# Editing a nanobody against a Vairimorpha tRNA-intron lyase

A phenylalanine on a helix near the N-terminus marked the binding site on the target, a tRNA-intron lyase from Vairimorpha (possibly a single domain of it). The binder was a 124-residue nanobody, numbered sequentially along its chain rather than by an antibody scheme. All structures were modeled, so every effect on binding is a prediction and not a measurement.

Target sequence: MSFPSLEFKKSVLIEHFKFLGFYVNDGIKYGIDFLLYTDDPSNVHSKYGVLIENNHSFFDLMSVQRVCNSVKKELIVVVFKNSTQFELFSVERFIV

Starting nanobody: QVQLVESGGGLVQAGGSLRLSCAASERIPGNTIMGWFRQAPGKEREFVAAIVWSSGIADYADSVKGRFTISRDNNKNTISLQMNSLKPEDTAVYYCAAASTSGGLFSQDELAHWGQGTQVTVSS

The predicted pose of the binder on its target:
């Protein structure tokens, strides 16, 4: 059993991004976990896509990055260390 | 400055139950993770359970799943730990803790707030 659970990870991240001022919606149509908006989603397009890392292969990550890039969204990959600690990685930084 | 005060520890026979409480001195922000950790003599402090304050979604260490339940009371700024089917191995000082969801980028400089601890002793 891995800790923390995916459900817990999602709840932590929703609260984290809301605290930072983002609006947060489901990202399933892009194969990711969340979409982050800098304003009400009815008024703007999402700026970031968020993927919670879970045994993804390099090719899985590149496929998701390609989709996000094609629609002008920056991909953020999140790696959890424990229930209260995670790291954020911007894939755009890796390519640039 | 937030202060955390634990209560409800004590001596209980194996198979028994205890309920721990932790009260916070100030309003808890929604992006707070609260939890319970424990430390037995000669061992490192270990995770027991955590709850996301705003959502109430919780997670548990494998050793306590099915026996312990963490909950929160938003109106009272408290979390609780219901401990059932207690075993001698559960004997420890139990600490309440609070940390923000911002831990990844601030992990070295952002410290969790800890209570003073409450002793739980499970006799055979």
């Amino acid at each position: 059993m891995s800790f923390p659970s995916l459900e817990f990870k999602k709840s932590v991240l929703i609260e984290h991004f809301k605290f930072l001022g983002f609006y947060v919606n489901d990202g399933i149509k892009y194969g990711i976990d969340f979409l982050l908006y800098t304003d009400d989603p009815s008024n703007v397009h999402s700026k970031y896509g968020v993927l919670i890392e879970n045994n993804h292969s390099f090719f899985d990550l590149m496929s998701v990055q390609r989709v996000c890039n094609s629609v002008k969204k920056e991909l953020i990959v999140v790696v959890f260390k424990n229930s209260t600690q995670f790291e954020l990685f911007s894939v755009e930084r890796f390519i640039v | 400055q937030v202060q955390l005060v634990e209560s409800g520890g004590g001596l209980v026979q194996a198979g028994g139950s205890l309920r721990l409480s932790c009260a916070a001195s100030e309003r808890i922000p929604g992006n707070t993770i609260m939890g319970w950790f424990r430390q037995a003599p000669g061992k490192e402090r270990e995770f027991v359970a955590a709850i996301v304050w705003s959502s109430g979604i919780a997670d548990y260490a494998d050793s306590v799943k099915g026996r312990f339940t963490i909950s929160r009371d938003n109106n009272k700024n408290t979390i609780s730990l219901q401990m059932n089917s207690l075993k001698p191995e559960d004997t420890a000082v139990y600490y309440c803790a609070a940390a923000s969801t911002s831990g990844g980028l601030f992990s070295q400089d952002e410290l969790a707030h800890w209570g003073q601890g409450t002793q739980v002793t499970v006799s055979s």

That phenylalanine, target F8, lay against binder A50, V52, I57 and D59 in CDR2. Binder N31 in CDR1 and T101 in CDR3 met the same helix farther along, and binder I33 reached target T84. Each mutant was built from and compared with the best design so far, called the parent sequence.

## G30N+A50T+D59N

In the binder, G30 grazed target E15 and A50 lay against target F8. Binder D59 touched target F3, P4 and F8 and hydrogen-bonded to the side chain and backbone of S5. The mutant scored far below the parent sequence and was discarded. It had no reliable pose from which to read contacts. Crowding at position 50 or loss of charge at 59 may have contributed.

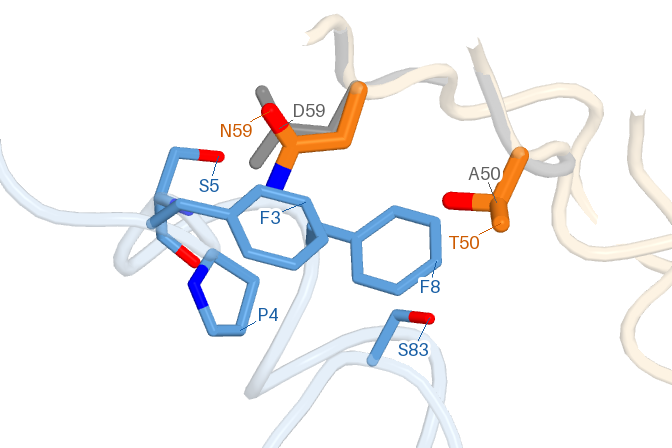
Binder D59N and A50T, laid onto the parent's pose near target F3, P4, S5 and F8, with old side chains gray, new ones orange and target residues blue. Each close-up shows one of several predicted models, with close polar atoms joined by dashes; the text counts only contacts that most of the models share.

## I57V+Q108D

Binder I57 rested against target E7, F8 and S11, while Q108 in CDR3 had no lasting contact. The pair was predicted to be helpful and was carried forward. Binder V57 reached the same target residues with a shorter side chain, and D108 stayed out of contact. The contacts did not explain the gain.

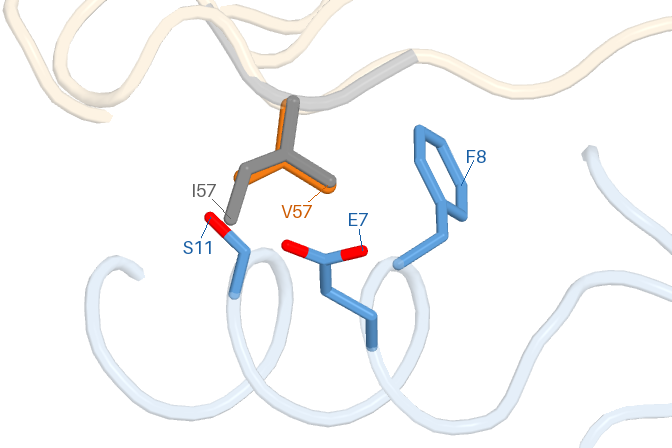
Binder I57V beside target E7, F8 and S11.

## S54G

Binder S54 in CDR2 touched target E15 and formed a hydrogen bond with it. The edit was computed to be favorable and joined the parent sequence. Binder G54 only brushed target E15, and the pose shifted. Binder V52 gained contact with target E15, and binder I33 and A99 with target T84, while CDR3 gave up contacts with target V12, F19 and T84 through T101, S102 and L105, respectively. Glycine's flexibility may have allowed a better seating that outweighed the lost bond.

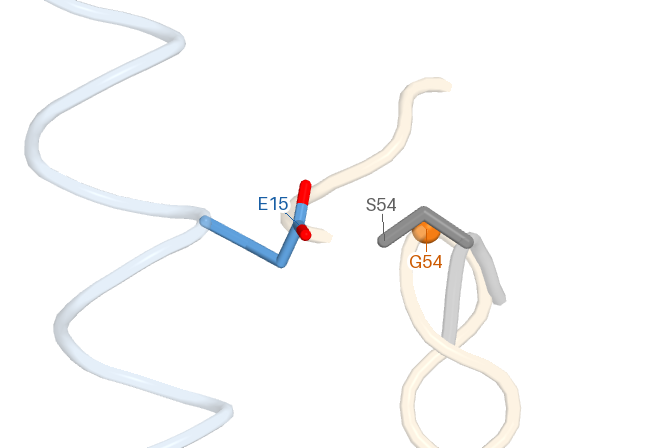
Binder S54G beside target E15.

## I33F+D59E

Binder I33 sat among target F8, V12 and T84, and binder D59 touched target F3 and F8 while bonding to S5. These edits were predicted to destabilize the complex strongly and were dropped. Binder F33 missed target V12, and E59 kept the bond to the target S5 side chain but not its backbone. Binder A50 also left target F3, and binder K65 lost a hydrogen bond to target S2. Either larger side chain may have disturbed a close fit.

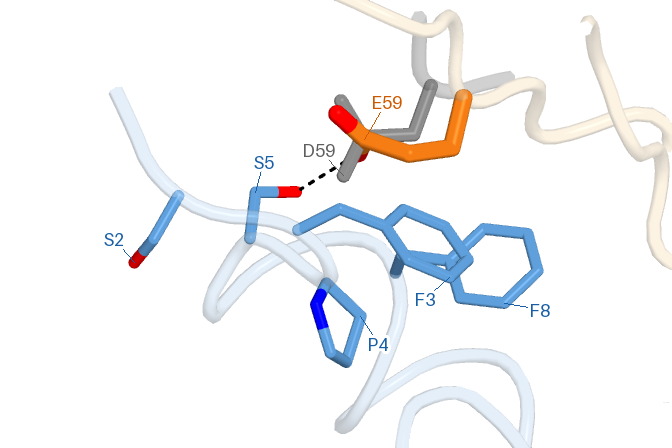
Binder D59E beside target S2, F3, P4, S5 and F8.

## P29G+S102P+G103N

Binder P29 in CDR1 leaned on target F19, and binder S102 and G103 in CDR3 only skimmed target H16. The combination was predicted to be harmful and was not kept. Binder G29 lost the F19 contact, P102 met target H16, and N103 lay loosely near target T84 to F86. Binder A99 and T101 no longer rested on target T84 and H16, respectively. Moving proline and glycine around probably altered both loops.

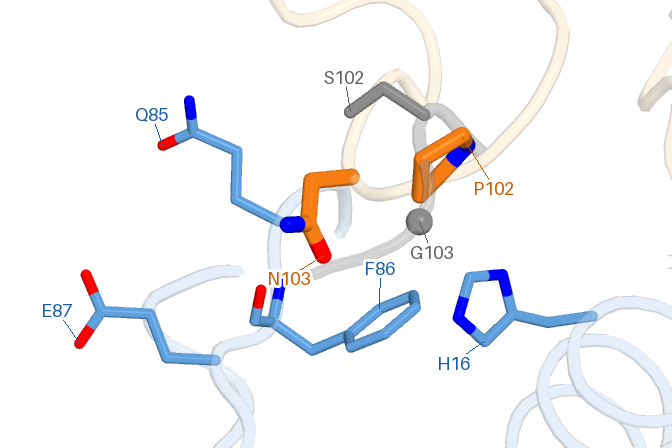
Binder S102P and G103N beside target H16, Q85, F86 and E87.

## G30Y+N31S+I33S

In CDR1, G30 grazed target E15, N31 touched target E15 and F19, and I33 contacted target F8, V12 and T84. The mutant was computed to be highly unfavorable, and the parent sequence stood. Binder Y30 added no firm contact, S31 traded target F19 for H16, and S33 only brushed its neighbors. Hydrogen bonds from binder K65 to target S2 and binder T101 to target H16 vanished. A small polar residue probably filled the space beside target F8 poorly, although that edit was not isolated.

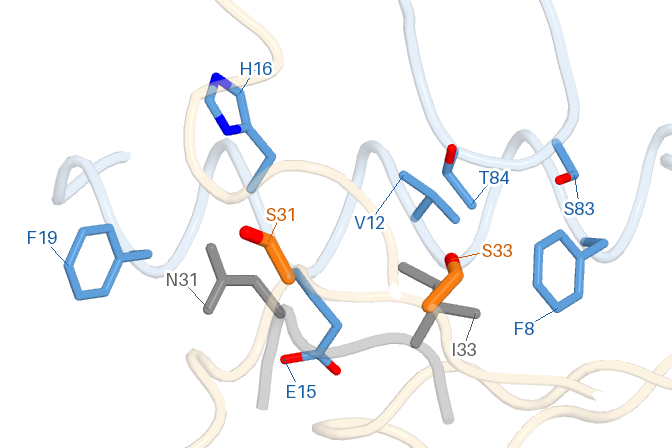
Binder I33S and N31S beside target F8, V12, E15, H16, F19 and T84.

## A99L+T101H+E110Q

In CDR3, A99 touched target T84, T101 bonded to target H16 and lay against F86, and E110 lightly met target T84 and Q85. The set was predicted to be harmless but offered no gain, so it was not adopted. Binder L99 kept its contact, while H101 and Q110 bonded to the backbone of target F86 and T84, respectively. The pose shifted, and binder I33, F47 and A50 lost contacts with target F8 or F3. The new bonds may simply have offset those losses.

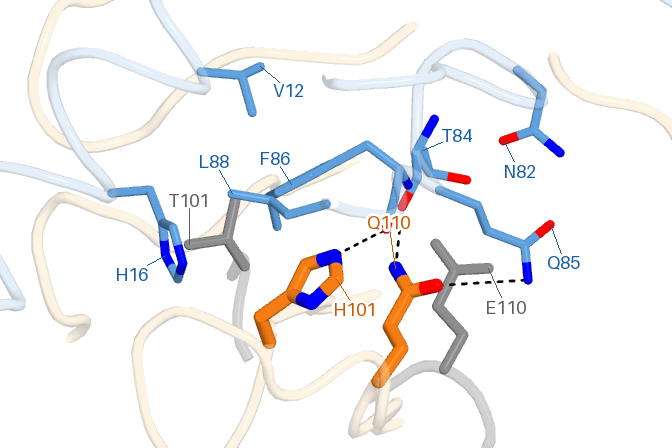
Binder T101H and E110Q beside target H16, T84, Q85 and F86.

## I33V+G103S+L111Y

Binder I33 contacted target F8, V12 and T84, binder G103 skimmed target H16, and binder L111 in CDR3 had no persistent partner. Together the edits were predicted to stabilize the complex, and the mutant became the parent sequence. Binder V33 kept target F8 and T84, S103 reached target F86 and L88, and Y111 grazed target S83.

Binder S102 now made backbone-to-backbone hydrogen bonds with target T84 and F86, and binder F106 met target F86, although the K65 bond to target S2 was lost. Pairing of CDR3 with the edge of the target strand plausibly explained the gain, but no single edit could be credited.

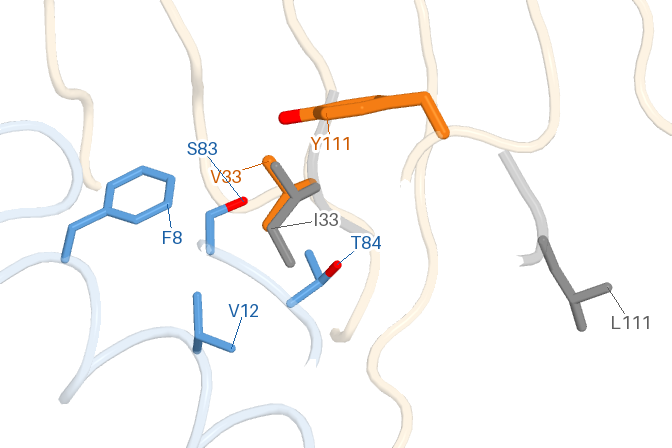
Binder I33V and L111Y beside target F8, V12, S83 and T84.

## S55G

Binder S55 in CDR2 hydrogen-bonded to target S11. The mutant scored about level with the parent sequence, which was retained. The backbone of binder G55 bonded to target E15 instead, while binder F47 gained target M1 and binder V52 gained target V12. The serine's bond thus appeared replaceable.

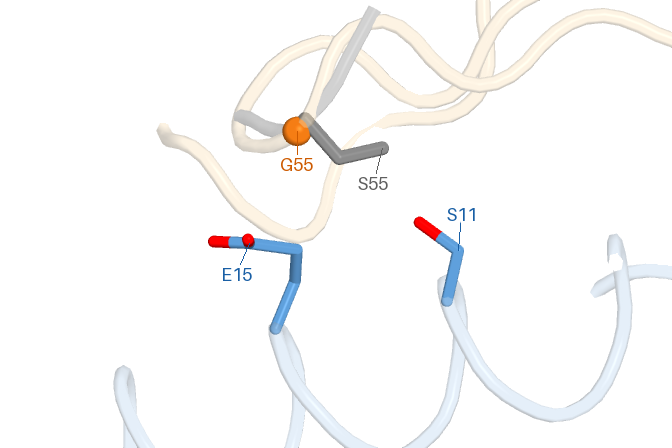
Binder S55G beside target S11 and E15.

## D59R+S102A

Binder D59 held target S5 next to F3 and F8, and the binder S102 backbone paired with target T84 and F86. This pair was predicted to be very harmful and was set aside. The model found no dependable pose. Alanine can still form backbone bonds, so the long, positively charged arginine was the likelier cause, though it was not tested alone.

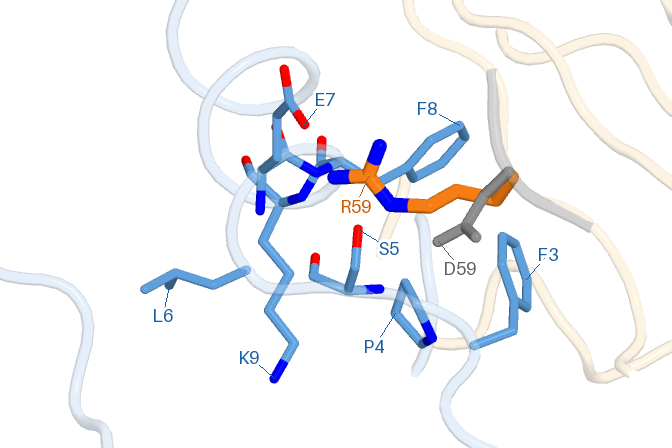
Binder D59R, laid onto the parent's pose near target F3, P4, S5 and F8.

## V33N+E110N

Binder V33 touched target F8 and T84. Binder E110 now lay against target N82 and T84 and bonded to the side chains and backbone of S83 and T84. The mutant fell far below the parent sequence in predicted binding and was dropped. Binder N33 kept its contacts and bonded to the target S83 backbone, but N110 bonded only to target T84, through its own backbone. Binder P29 left target F19, and binder T101 no longer rested on target H16 and F86. The shorter, neutral N110 probably could not sustain the network, and N33 placed a polar group against an aromatic ring.

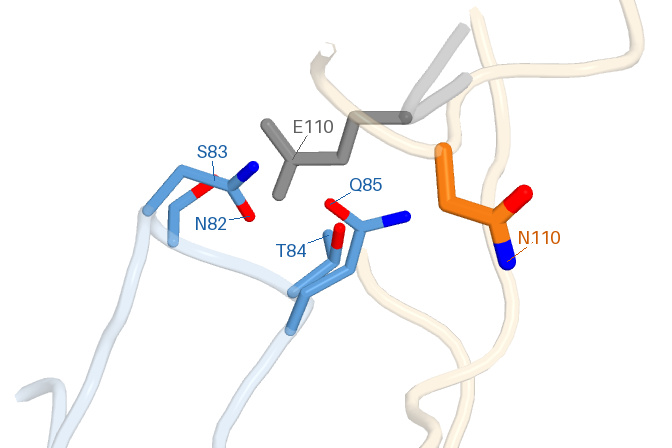
Binder E110N beside target N82, S83, T84 and Q85.

## S102P

Binder S102 paired through its backbone with target T84 and F86. Proline here was computed to be unfavorable and was not carried forward. Binder P102 touched target H16 and F86 without those bonds, and neighboring T101 lost its hold on both residues. Proline lacks an amide hydrogen and restricts the backbone, which likely prevented pairing and displaced T101. The earlier mutant containing P102 had also weakened the contact of binder T101 with target H16.

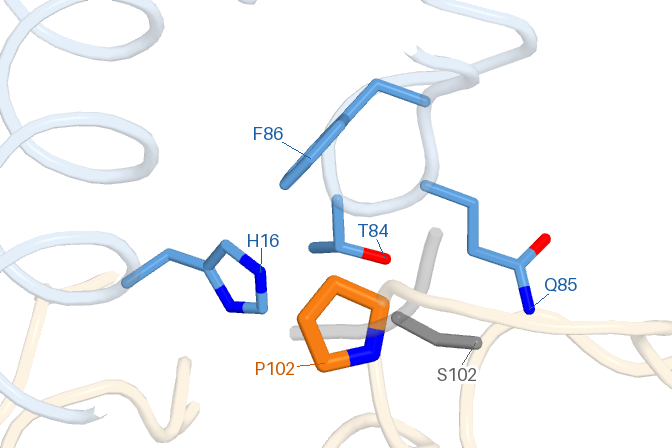
Binder S102P beside target H16, T84, Q85 and F86.

## S100G+F106M+S107R

In CDR3, S100 brushed target T84, F106 spanned target K81, Q85, F86 and E87, and the S107 backbone bonded to target Q85. A large destabilization of the complex was predicted, so the parent sequence remained. Binder G100 lost contact, M106 reached only target K81 and E87, and R107 kept the backbone bond while leaning on Q85. Binder T101 again lost target H16 and F86. Removing the broad ring and loosening the loop may both have undermined the strand contact.

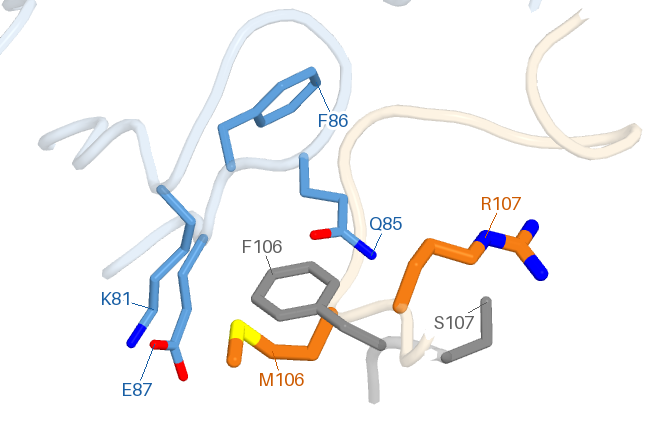
Binder F106M and S107R beside target K81, Q85, F86 and E87.

## G54S+S55Q+D59I

Binder G54 grazed target E15, S55 bonded to target S11, and D59 bonded to target S5 beside F3 and F8. The mutant scored below the parent sequence and was discarded. It adopted a different pose, in which binder S54 had no steady partner, Q55 met target F58, M62 and R93, and I59 touched target V91. Isoleucine cannot make the aspartate's side-chain bonds, which may have helped release the original site.

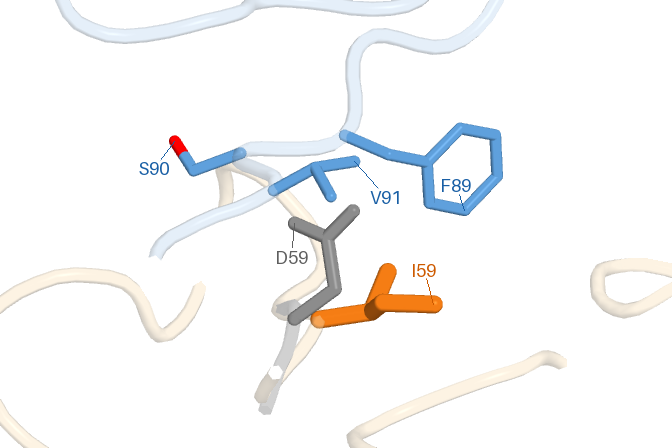
Binder D59I near target F89, S90 and V91, with the old binder laid onto the new pose.

## S55D+D59F+A99N

Binder S55 and D59 bonded to target S11 and S5, respectively, and binder A99 lay against target T84. The edits were computed to be strongly unfavorable and were not kept. No trustworthy pose emerged. Phenylalanine could not have replaced the bonds to target S5, and binder D55 may have been repelled by target E15.

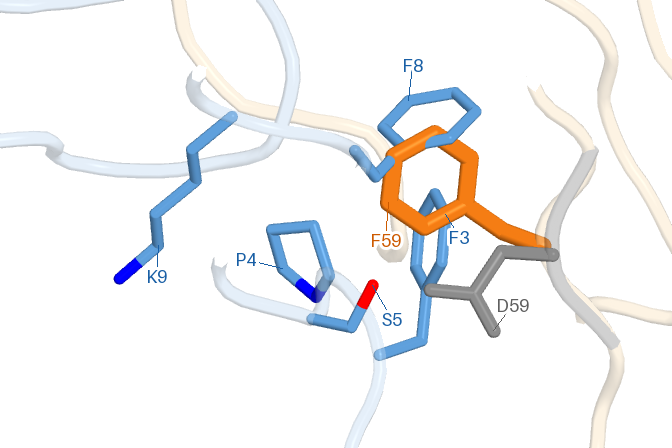
Binder D59F, laid onto the parent's pose near target F3, P4, S5 and F8.

## N31Y

Binder N31 touched target E15 and F19. Tyrosine was predicted to be harmful, leaving the parent sequence unchanged. Binder Y31 kept both contacts, but binder P29 lost target F19, and binder T101 left target H16 for V12 and T84. The bulky ring probably pushed its neighbors out of place.

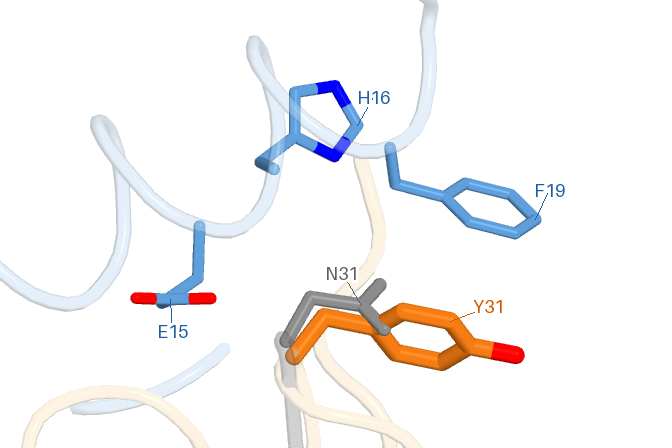
Binder N31Y beside target E15, H16 and F19.

## V52L+S55T

Binder V52 rested on target F8, S11 and E15, and binder S55 bonded to target S11. The pair was predicted to destabilize the complex and was dropped. Binder L52 added target V12, T55 touched target E15 without bonding to S11, and binder P29 lost target F19. Since S55G had tolerated losing that bond, added bulk against the helix seemed the likelier explanation.

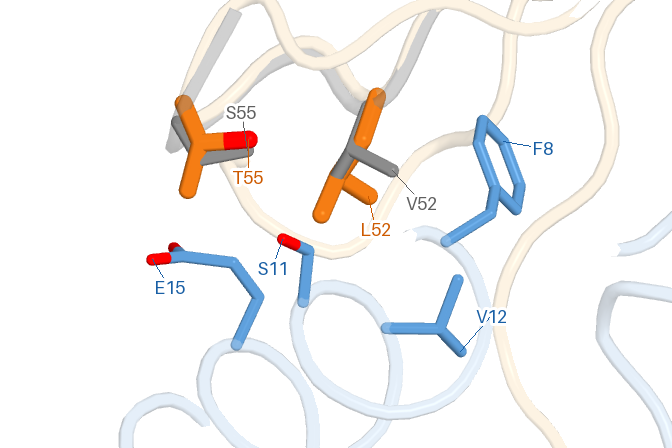
Binder V52L and S55T beside target F8, S11, V12 and E15.

## Final design and requirements of the site

The best design carried I33V+S54G+I57V+G103S+Q108D+L111Y. It scored far above the starting nanobody, and its interface was predicted with confidence.

Final nanobody: QVQLVESGGGLVQAGGSLRLSCAASERIPGNTVMGWFRQAPGKEREFVAAIVWGSGVADYADSVKGRFTISRDNNKNTISLQMNSLKPEDTAVYYCAAASTSSGLFSDDEYAHWGQGTQVTVSS

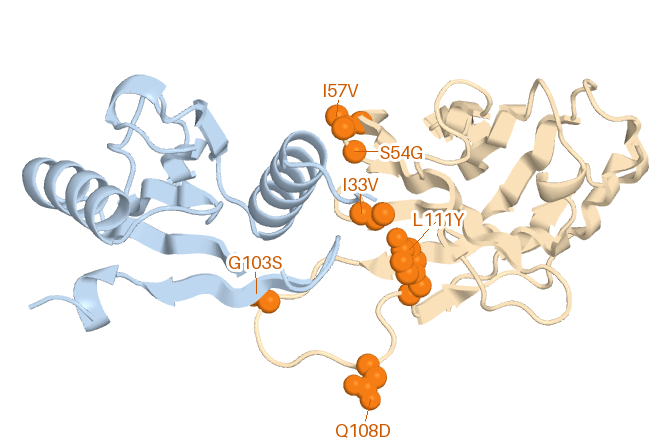
The final complex, with the target pale blue, the binder pale orange and side chains that differ from the start as orange spheres.

The predictions favored compact nonpolar residues around target F8, supplied by binder V33, A50, V52 and V57, with binder F47 against target F3. They favored aspartate at binder position 59 for bonding to target S5. Every mutant that replaced it scored lower, although each carried other edits. Along the helix, glycine suited binder position 54, serine or glycine suited 55, and binder P29 and N31 covered target F19.

At the target strand and its preceding loop, the models favored a CDR3 backbone able to pair with target T84 and F86 at binder position 102. Binder T101 bridged target H16 and F86, the aromatic F106 lay across the strand, and the carboxylate of E110 held target S83 and T84. The predictions argued against proline at binder position 102 and tyrosine at 31. Less directly, they disfavored bulkier or polar replacements around target F8 and edits that loosened CDR3 from the strand.